Biochemist: The target is a peptidase inhibitor family I36 protein from Streptomycetaceae.

Target sequence: MAAAFLAGSSGSASADSSDCKSGWVCLWDYPGYDGAAWSAASGPGYYTVGSKVQGKVSSIWNNSSRTVYLWSECDNYIVLGPGASVYDLSDYNCGGTVYNTWNNRTDSLDIV

Starting nanobody: EVQLVESGGGLVQAGGSLRLSCVASGITLSKDMLAWYRQPPGNERDWVATIKGSAAPYADSVKGRFTVSRDNAKNTLYLQMNSLEPEDTATYYCWDRDYDIWGQGTLVTVSS

Structure prediction before any mutation:
């Protein structure tokens, strides 16, 4: 498997849409930008995923102008360019088998 | 006593090379995630490179010039810096995510 995944750019976040402000990187506990949310709103730097979604992250929207690197226990990592999003982290292989996905595994990120 | 100690910094002319070392004592360096960050004079700390399992992502500004590696027998993390530019001038810090500890830093000055 590849060492890194590049998430595609894809417009707007969904049901809690007003909650991911411009300049923020927002994480949700359900696919499709839905459910409990946590955001990294302080600009570039290293962030540990907040307790609202810790161990449960299923979707992400990089609504910032920066590149985001996602970290987990997986041997690989995910890169979100500006405006990129991941609708469902279960679509991303964690290494090894297809059943071992990124769903519920994102634990930290770097915004550069 | 748990600590990380960086060394290998110094004054070097543009185009030159340096190898930084980060030696851990009191712990075994994390097998999961280790990183280098740098703080240019008067500026915020910037991510440089991470060693993550078998992968090693780099900031765009250093990609192709810097290489991160580890030597488990010496309990040491390395940063090989080639083709140095004045913009690489900074104090370089190593970080072990599992223990959430930083070294004291080693100063790199690149003159033109």
């Amino acid at each position: 498997m590849a060492a890194a995944f590049l998430a595609g750019s894809s417009g707007s976040a969904s049901a809690d849409s007003s909650d991911c402000k411009s300049g923020w990187v927002c994480l949700w506990d359900y696919p499709g930008y839905d459910g409990a949310a946590w955001s990294a709103a302080s600009g570039p730097g290293y962030y540990t995923v907040g307790s609202k979604v810790q161990g449960k992250v299923s979707s992400i929207w990089n609504n910032s102008s920066r590149t985001v690197y996602l970290w987990s226990e997986c041997d690989n990592y995910i890169v979100l360019g500006p405006g990129a999003s991941v609708y469902d982290l279960s679509d991303y292989n964690c290494g090894g088998t297809v059943y071992n996905t990124w769903n519920n595994r994102t634990d930290s990120l770097d915004i550069v | 006593e748990v600590q990380l100690v960086e060394s290998g910094g110094g004054l070097v002319q543009a185009g030159g090379s340096l190898r930084l070392s980060c030696v851990a004592s009191g712990i075994t360096l994390s097998k999961d995630m280790l990183a280098w960050y740098r703080q240019p004079p008067g500026n915020e700390r910037d991510w440089v490179a991470t060693i993550k399992g078998s992968a090693a992502p780099y900031a765009d500004s250093v990609k192709g010039r810097f290489t991160v590696s580890r030597d488990n027998a010496k309990n040491t993390l390395y940063l090989q810096m080639n083709s140095l530019e004045p913009e690489d001038t900074a104090t370089y810090y190593c970080w072990d995510r599992d223990y959430d500890i930083w070294g004291q830093g080693t100063l790199v000055t690149v003159s033109s």

Structural biologist: All structures and binding changes here are computational predictions, not experimental observations.

Biochemist: Numbering sequentially along each chain, what happens when the nanobody takes Thr50 to Ser and Ala55 to Leu in CDR2, plus Arg97 to Asp in CDR3?

Structural biologist: Predicted affinity is far lower, with no reliable docking. Originally, Thr50 rests on target Trp71, Ala55 on target Tyr77, and Arg97 forms a salt bridge with target Asp107. Reversing that charge could cause repulsion, though any of the mutations may contribute.

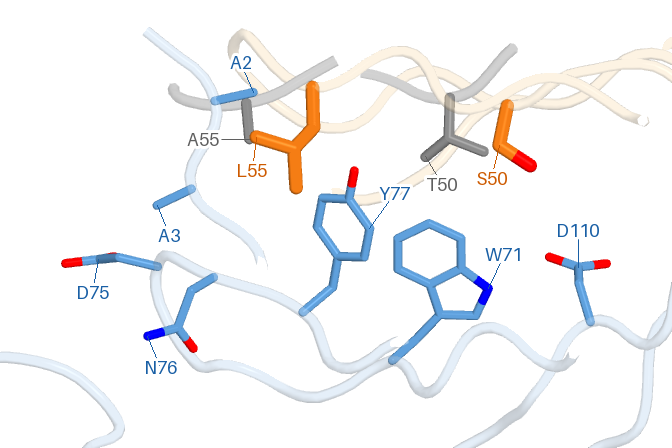
Ala55 to Leu and Thr50 to Ser near target Trp71, Tyr77 and Asp110, with old side chains gray, new ones orange and target residues blue. Dashes in these pictures mark polar contacts in a single prediction; only those that persist from model to model count as bonds in the text.

Biochemist: What about Lys52 to Arg, Ala55 to Met and Tyr58 to Leu, all in CDR2?

Structural biologist: Computed binding goes up sharply, making this the parent sequence. Lys52 hydrogen-bonds to the backbone of target Ser72 and Cys74; arginine keeps the Ser72 bond and adds a salt bridge to target Asp107. Met55 extends its contact from target Tyr77 to Asp75 and Asn76, while position 58 remains peripheral. The pose shifts, and Arg97 gains a hydrogen bond to target Tyr46.

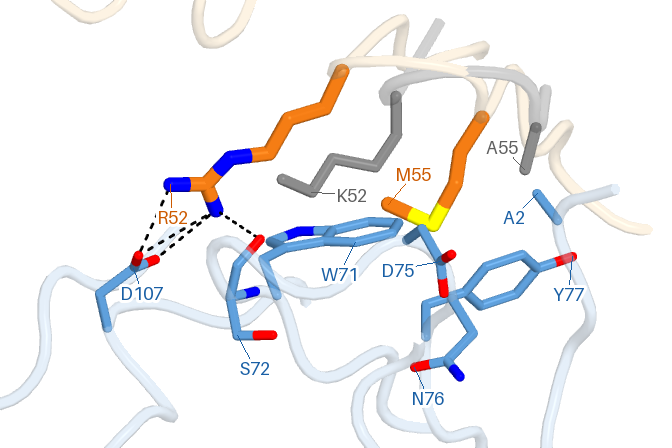
Lys52 to Arg and Ala55 to Met beside target Ser72, Asp75, Asn76, Tyr77 and Asp107.

Biochemist: And Arg52 to Lys alone?

Structural biologist: That is expected to reduce affinity greatly. Lysine resumes its two backbone bonds, but its position loses the bridge to target Asp107, and Arg97 loses its bond to target Tyr46. Charge alone seems insufficient: arginine's longer, branched tip can probably serve backbone and carboxylate together.

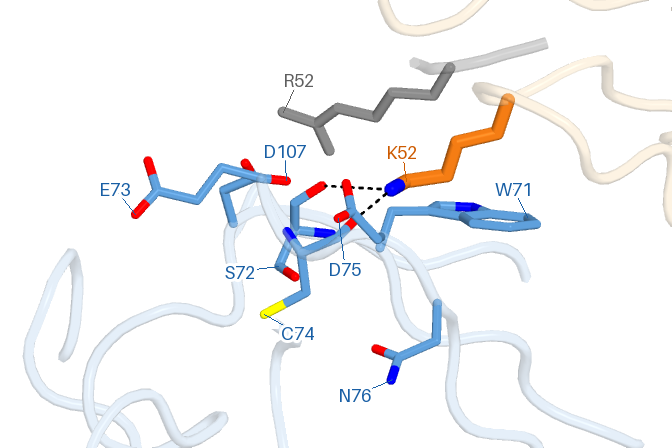
Arg52 to Lys near target Ser72, Cys74 and Asp107.

Biochemist: Suppose CDR2 takes Arg52 to Trp, Ser54 to Pro and Leu58 to Met?

Structural biologist: The variant is far inferior by the score, and its placement is uncertain. Ser54 and Leu58 only graze the target, so losing Arg52's salt bridge is the likelier cause, although proline could also distort the loop.

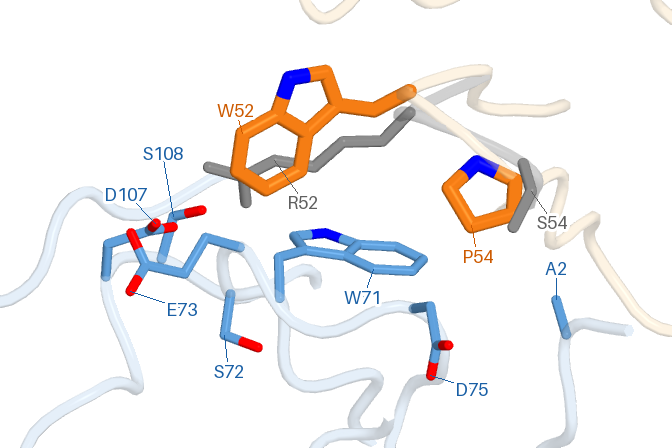
Arg52 to Trp and Ser54 to Pro, overlaid on the parent pose near target Ser72, Asp75 and Asp107.

Biochemist: How does Met55 to Ile fare?

Structural biologist: Predicted affinity is higher, and the parent sequence adopts it. Both side chains lie against target Asp75, Asn76 and Tyr77, so the contacts don't explain the gain. The stiffer isoleucine may give up less freedom on binding.

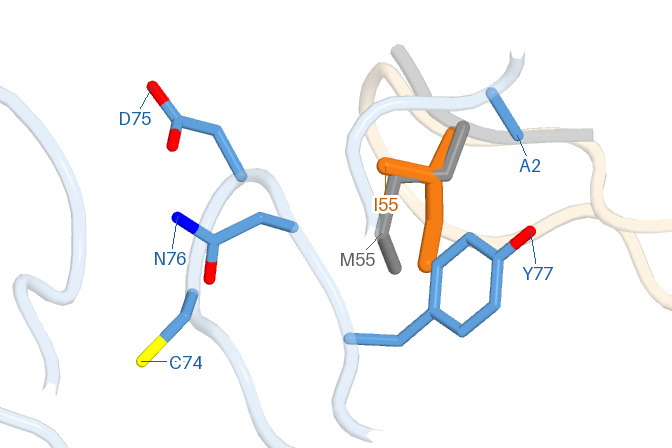
Met55 to Ile against target Asp75, Asn76 and Tyr77.

Biochemist: And Arg52 to Tyr with Ile55 to Phe?

Structural biologist: Computed binding drops steeply, leaving no trustworthy pose. Tyrosine cannot replace Arg52's ion pair with target Asp107, and phenylalanine might crowd target Asn76 and Tyr77. Their effects cannot be separated.

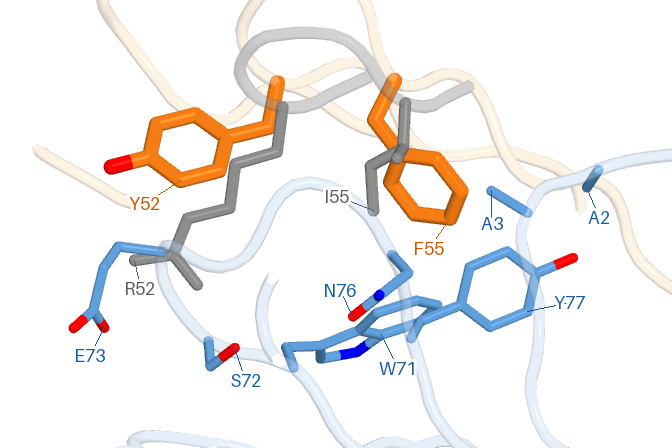
Ile55 to Phe and Arg52 to Tyr, overlaid on the parent pose near target Ser72, Asn76 and Tyr77.

Biochemist: What about Arg52 to Ala with Arg97 to Met?

Structural biologist: Predicted affinity is much lower, and no clear binding mode emerges. In the parent, both arginines pair with target Asp107, and Arg97 also hydrogen-bonds to target Tyr46 and Ser108. The nonpolar replacements presumably leave that network without partners.

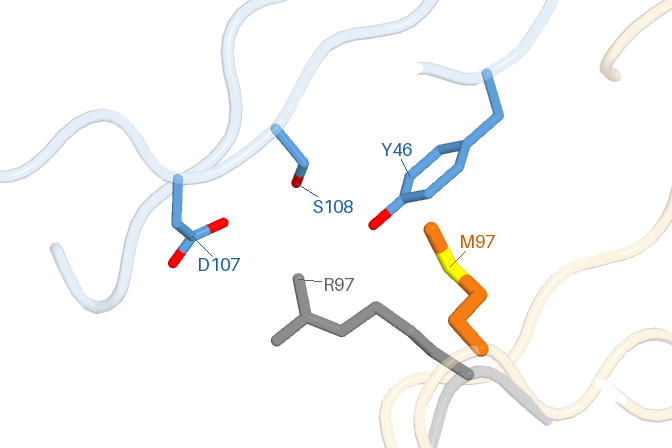
Arg97 to Met, overlaid on the parent pose near target Tyr46, Asp107 and Ser108.

Biochemist: Take Ile55 to Ser, with Trp95 to Glu in CDR3.

Structural biologist: Together they are expected to enhance affinity, and both enter the parent sequence. Ser55 trades target Asp75 and Asn76 for Trp71, keeping Tyr77. Trp95 leans on target Tyr46, whereas Glu95 has no stable contact.

Elsewhere, Thr50 gains a hydrogen bond to target Asp110, and Arg97 now pairs with that aspartate. Arg52 picks up target Trp71, and Pro57 target Tyr69. Framework Tyr37 loses target Asp110, and framework Trp47 loses both that residue and target Trp71. This resettling may explain the gain, but neither mutation alone can be credited.

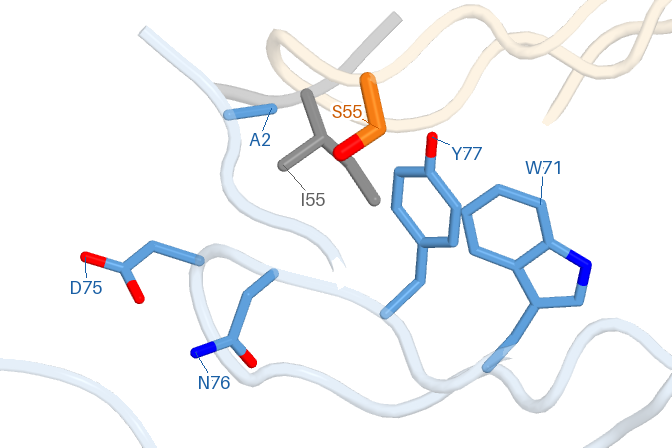
Ile55 to Ser near target Trp71, Asp75, Asn76 and Tyr77.

Biochemist: What does Arg97 to Tyr do?

Structural biologist: Computed binding falls heavily, with no dependable pose. Arg97 lies against target Tyr46 while bridging to target Asp110. Tyrosine could offer packing but no positive charge, suggesting that the ion pair matters.

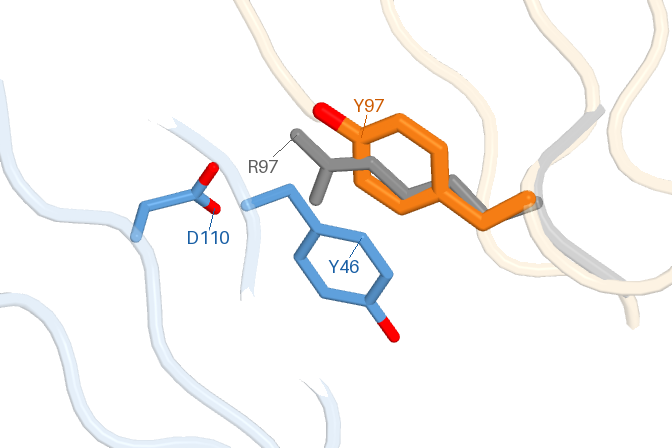
Arg97 to Tyr, overlaid on the parent pose beside target Tyr46 and Asp110.

Biochemist: And Pro57 to Asn in CDR2, with Arg97 to Ile?

Structural biologist: This is far inferior by the score, and the docking is unresolved. Pro57 nestles among target Tyr69, Trp71 and Tyr77, an aromatic patch that probably suits polar asparagine less. Isoleucine also removes the charge facing target Asp110.

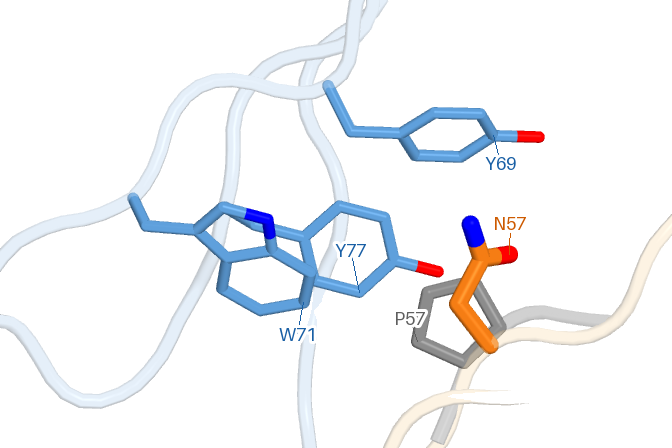
Pro57 to Asn, overlaid on the parent pose among target Tyr69, Trp71 and Tyr77.

Biochemist: How about Ser54 to Thr, Ser55 to Met and Leu58 to Tyr?

Structural biologist: Predicted affinity is about the same, so the parent stays. Met55 adds target Ala2, Asp75 and Asn76 to serine's contacts, while positions 54 and 58 only brush the target. A broader footprint brings no net benefit here.

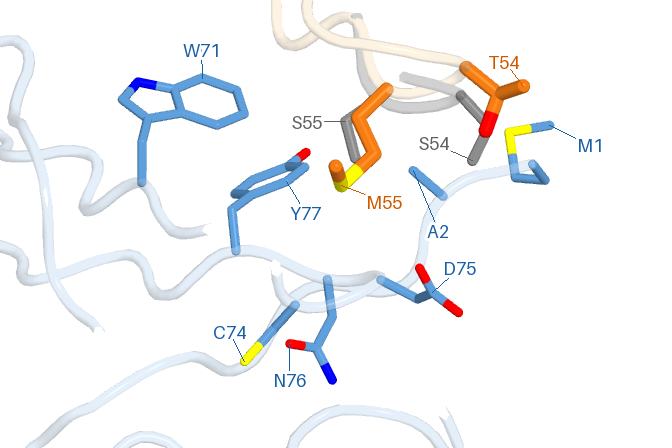
Ser55 to Met and Ser54 to Thr near target Ala2, Trp71, Asp75, Asn76 and Tyr77.

Biochemist: Consider Thr50 to Ile, Arg52 to Lys and Pro57 to Ile.

Structural biologist: These are expected to reduce affinity substantially. Ile50 touches target Asp110 but cannot hydrogen-bond to it, and Lys52 again lacks the bridge to target Asp107. Ile57 retains proline's three aromatic neighbors, though Trp47 slips off target Tyr69 and Ser55 off target Trp71. The missing polar bonds are the plausible cost.

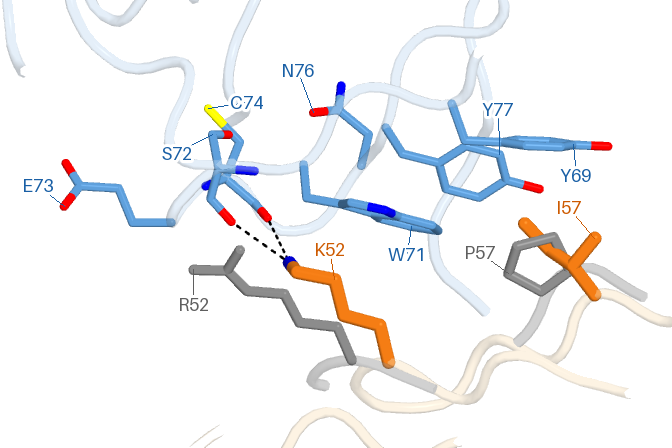
Arg52 to Lys and Pro57 to Ile near target Tyr69, Trp71, Ser72 and Tyr77.

Biochemist: And just Ser55 to Ala?

Structural biologist: Computed binding is essentially unchanged, and the parent keeps serine. Alanine sits on the same target residues, Trp71 and Tyr77, while Ser54 gains a hydrogen bond to the backbone of target Ala2. The hydroxyl at 55 appears dispensable.

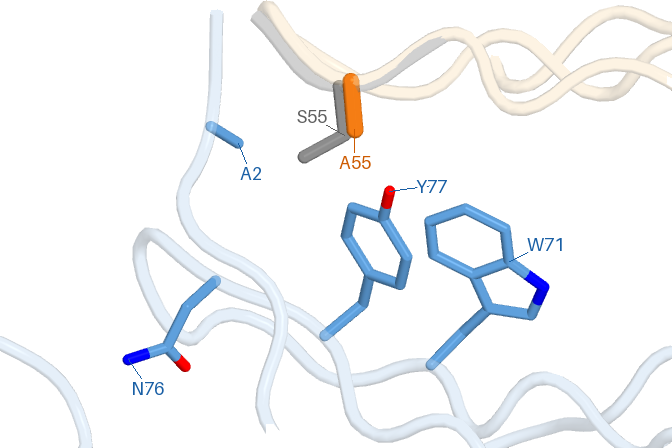
Ser55 to Ala beside target Trp71 and Tyr77.

Biochemist: What follows from Thr50 to Tyr, Ser55 to Met and Pro57 to Val?

Structural biologist: Predicted affinity is far lower. Tyr50 loses the bond to target Asp110, Met55 moves off target Trp71 toward Ala2 and Asn76, and Val57 keeps proline's neighbors. Trp47 regains target Trp71, but Arg52 loses it, and Met33 in CDR1 leaves both it and target Tyr46. Since Met55 is tolerated elsewhere, tyrosine's bulk or the missing proline is more suspect.

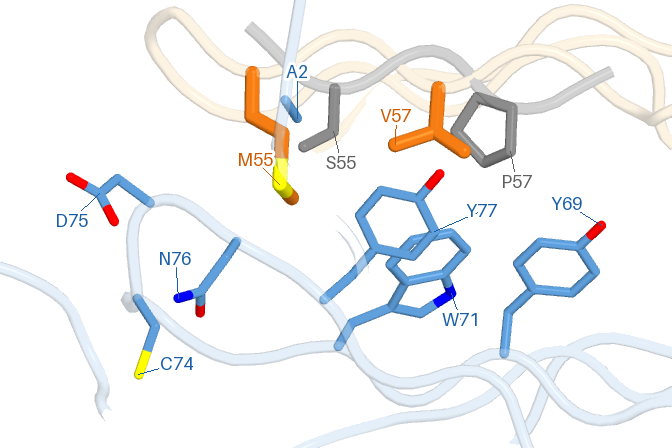
Ser55 to Met and Pro57 to Val near target Tyr69, Trp71, Asn76 and Tyr77.

Biochemist: And Ser55 to Gly with Arg97 to Lys?

Structural biologist: Computed binding goes down. Lys97 preserves the contact with target Tyr46 and the bridge to target Asp110, but glycine hardly reaches target Trp71 and Tyr77. Ser54 gains hydrogen bonds to target Asp75, apparently without compensating. Thinner packing, a looser loop or a poorer fit by lysine could be responsible.

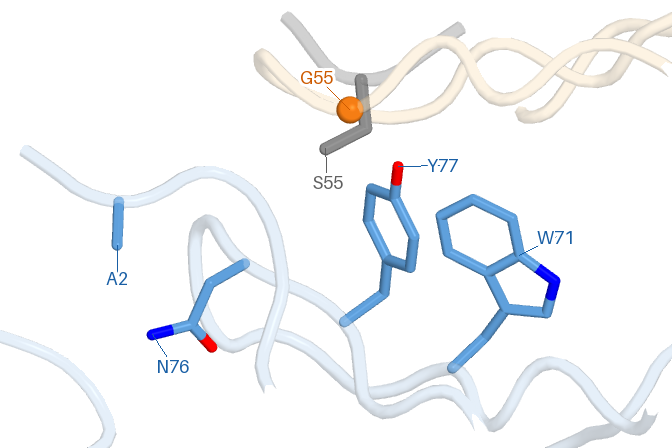
Ser55 to Gly near target Trp71 and Tyr77.

Biochemist: What about Thr28 to Leu and Met33 to Leu in CDR1, plus Tyr99 to Asn in CDR3?

Structural biologist: The variant is markedly inferior by the score. Positions 28 and 99 make no lasting target contact before or after, and Leu33 still meets target Tyr46 and Trp71. Yet Arg52 loses its packing on target Ser72 and its bridge to Asp107, and Ser55 leaves target Trp71. Branched leucine may nudge the interface, though the other mutations could act indirectly.

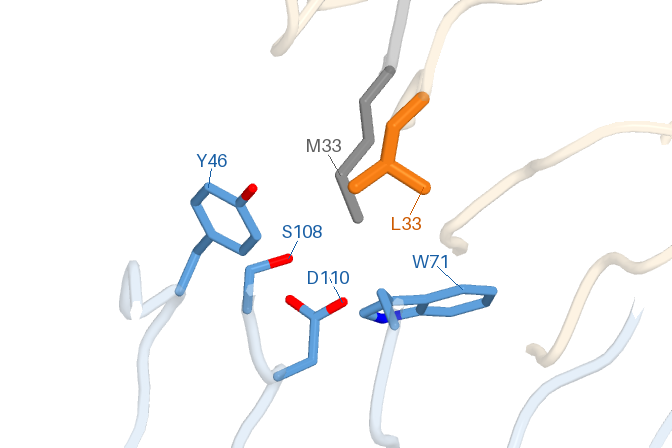
Met33 to Leu beside target Tyr46 and Trp71.

Biochemist: Suppose we have Arg52 to Trp, Leu58 to Tyr and Arg97 to Ile?

Structural biologist: Predicted affinity is much lower, without a credible pose. Tyr58 appears in well-docked designs, so the likelier problem is removing the charges that pair with target Asp107 and Asp110.

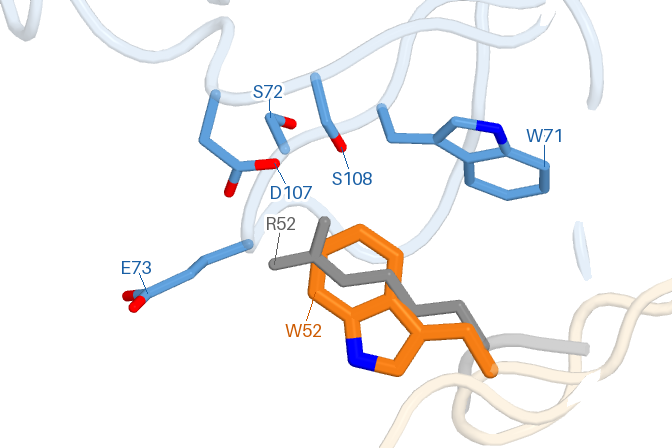
Arg52 to Trp, overlaid on the parent pose near target Trp71, Ser72 and Asp107.

Biochemist: And Met33 to Arg, Ser55 to Glu and Arg97 to Phe?

Structural biologist: That combination is expected to reduce affinity severely, and its orientation is uncertain. Two residues that rest on target aromatic rings become charged, while phenylalanine cannot bridge to target Asp110. Arg33 apparently cannot make up for the lost Arg97 in this setting.

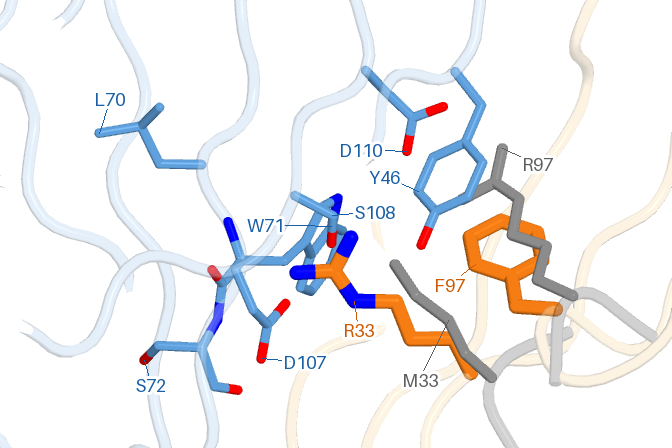
Arg97 to Phe and Met33 to Arg, overlaid on the parent pose near target Tyr46, Trp71 and Asp110.

Biochemist: What about Thr50 to Trp with Arg97 to Trp?

Structural biologist: Computed binding goes far down, with no convincing arrangement. Both parent residues make polar bonds to target Asp110, and two bulky rings would probably crowd it without balancing its charge.

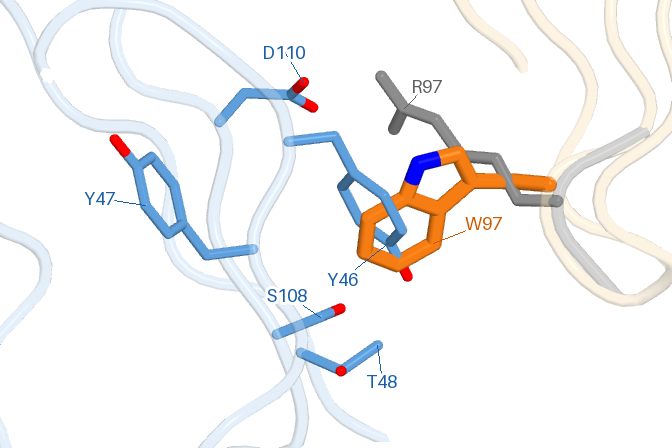
Arg97 to Trp, overlaid on the parent pose near target Tyr46, Ser108 and Asp110.

Biochemist: Which design comes out best overall?

Structural biologist: The one carrying Lys52 to Arg, Ala55 to Ser, Tyr58 to Leu and Trp95 to Glu. Its predicted affinity is far higher than the starting nanobody's, and its interface is modelled with confidence.

Final sequence: EVQLVESGGGLVQAGGSLRLSCVASGITLSKDMLAWYRQPPGNERDWVATIRGSSAPLADSVKGRFTVSRDNAKNTLYLQMNSLEPEDTATYYCEDRDYDIWGQGTLVTVSS

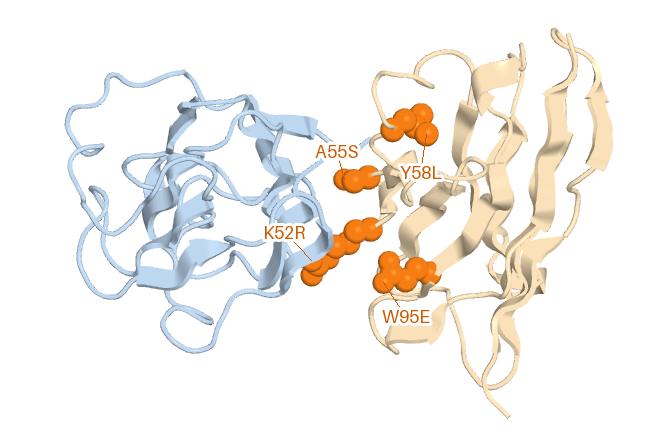
The final complex, with the target pale blue, the nanobody pale orange and side chains differing from the start as orange spheres.

Biochemist: So what does this target want from a binder?

Structural biologist: The predictions favor positive charges for its two strand aspartates and close packing on the neighboring aromatics. Nanobody Arg52 bridges to target Asp107 and bonds to the target Ser72 backbone, and even lysine is a poor substitute. Arg97 and the small hydroxyl side chain of Thr50 engage target Asp110. Met33, Trp47 and Pro57 supply nonpolar surfaces for target Tyr46, Tyr69, Trp71, Tyr77 and Val112.

Position 55 is more forgiving, with serine and alanine comparable, while 54 and 58 sit at the margin. The predictions argue against neutral or acidic residues at 97 and against replacing Arg52. Bulk at 50, glycine at 55 and substitutions at 33 or 57 also look unfavorable, though that evidence comes only from combined mutations.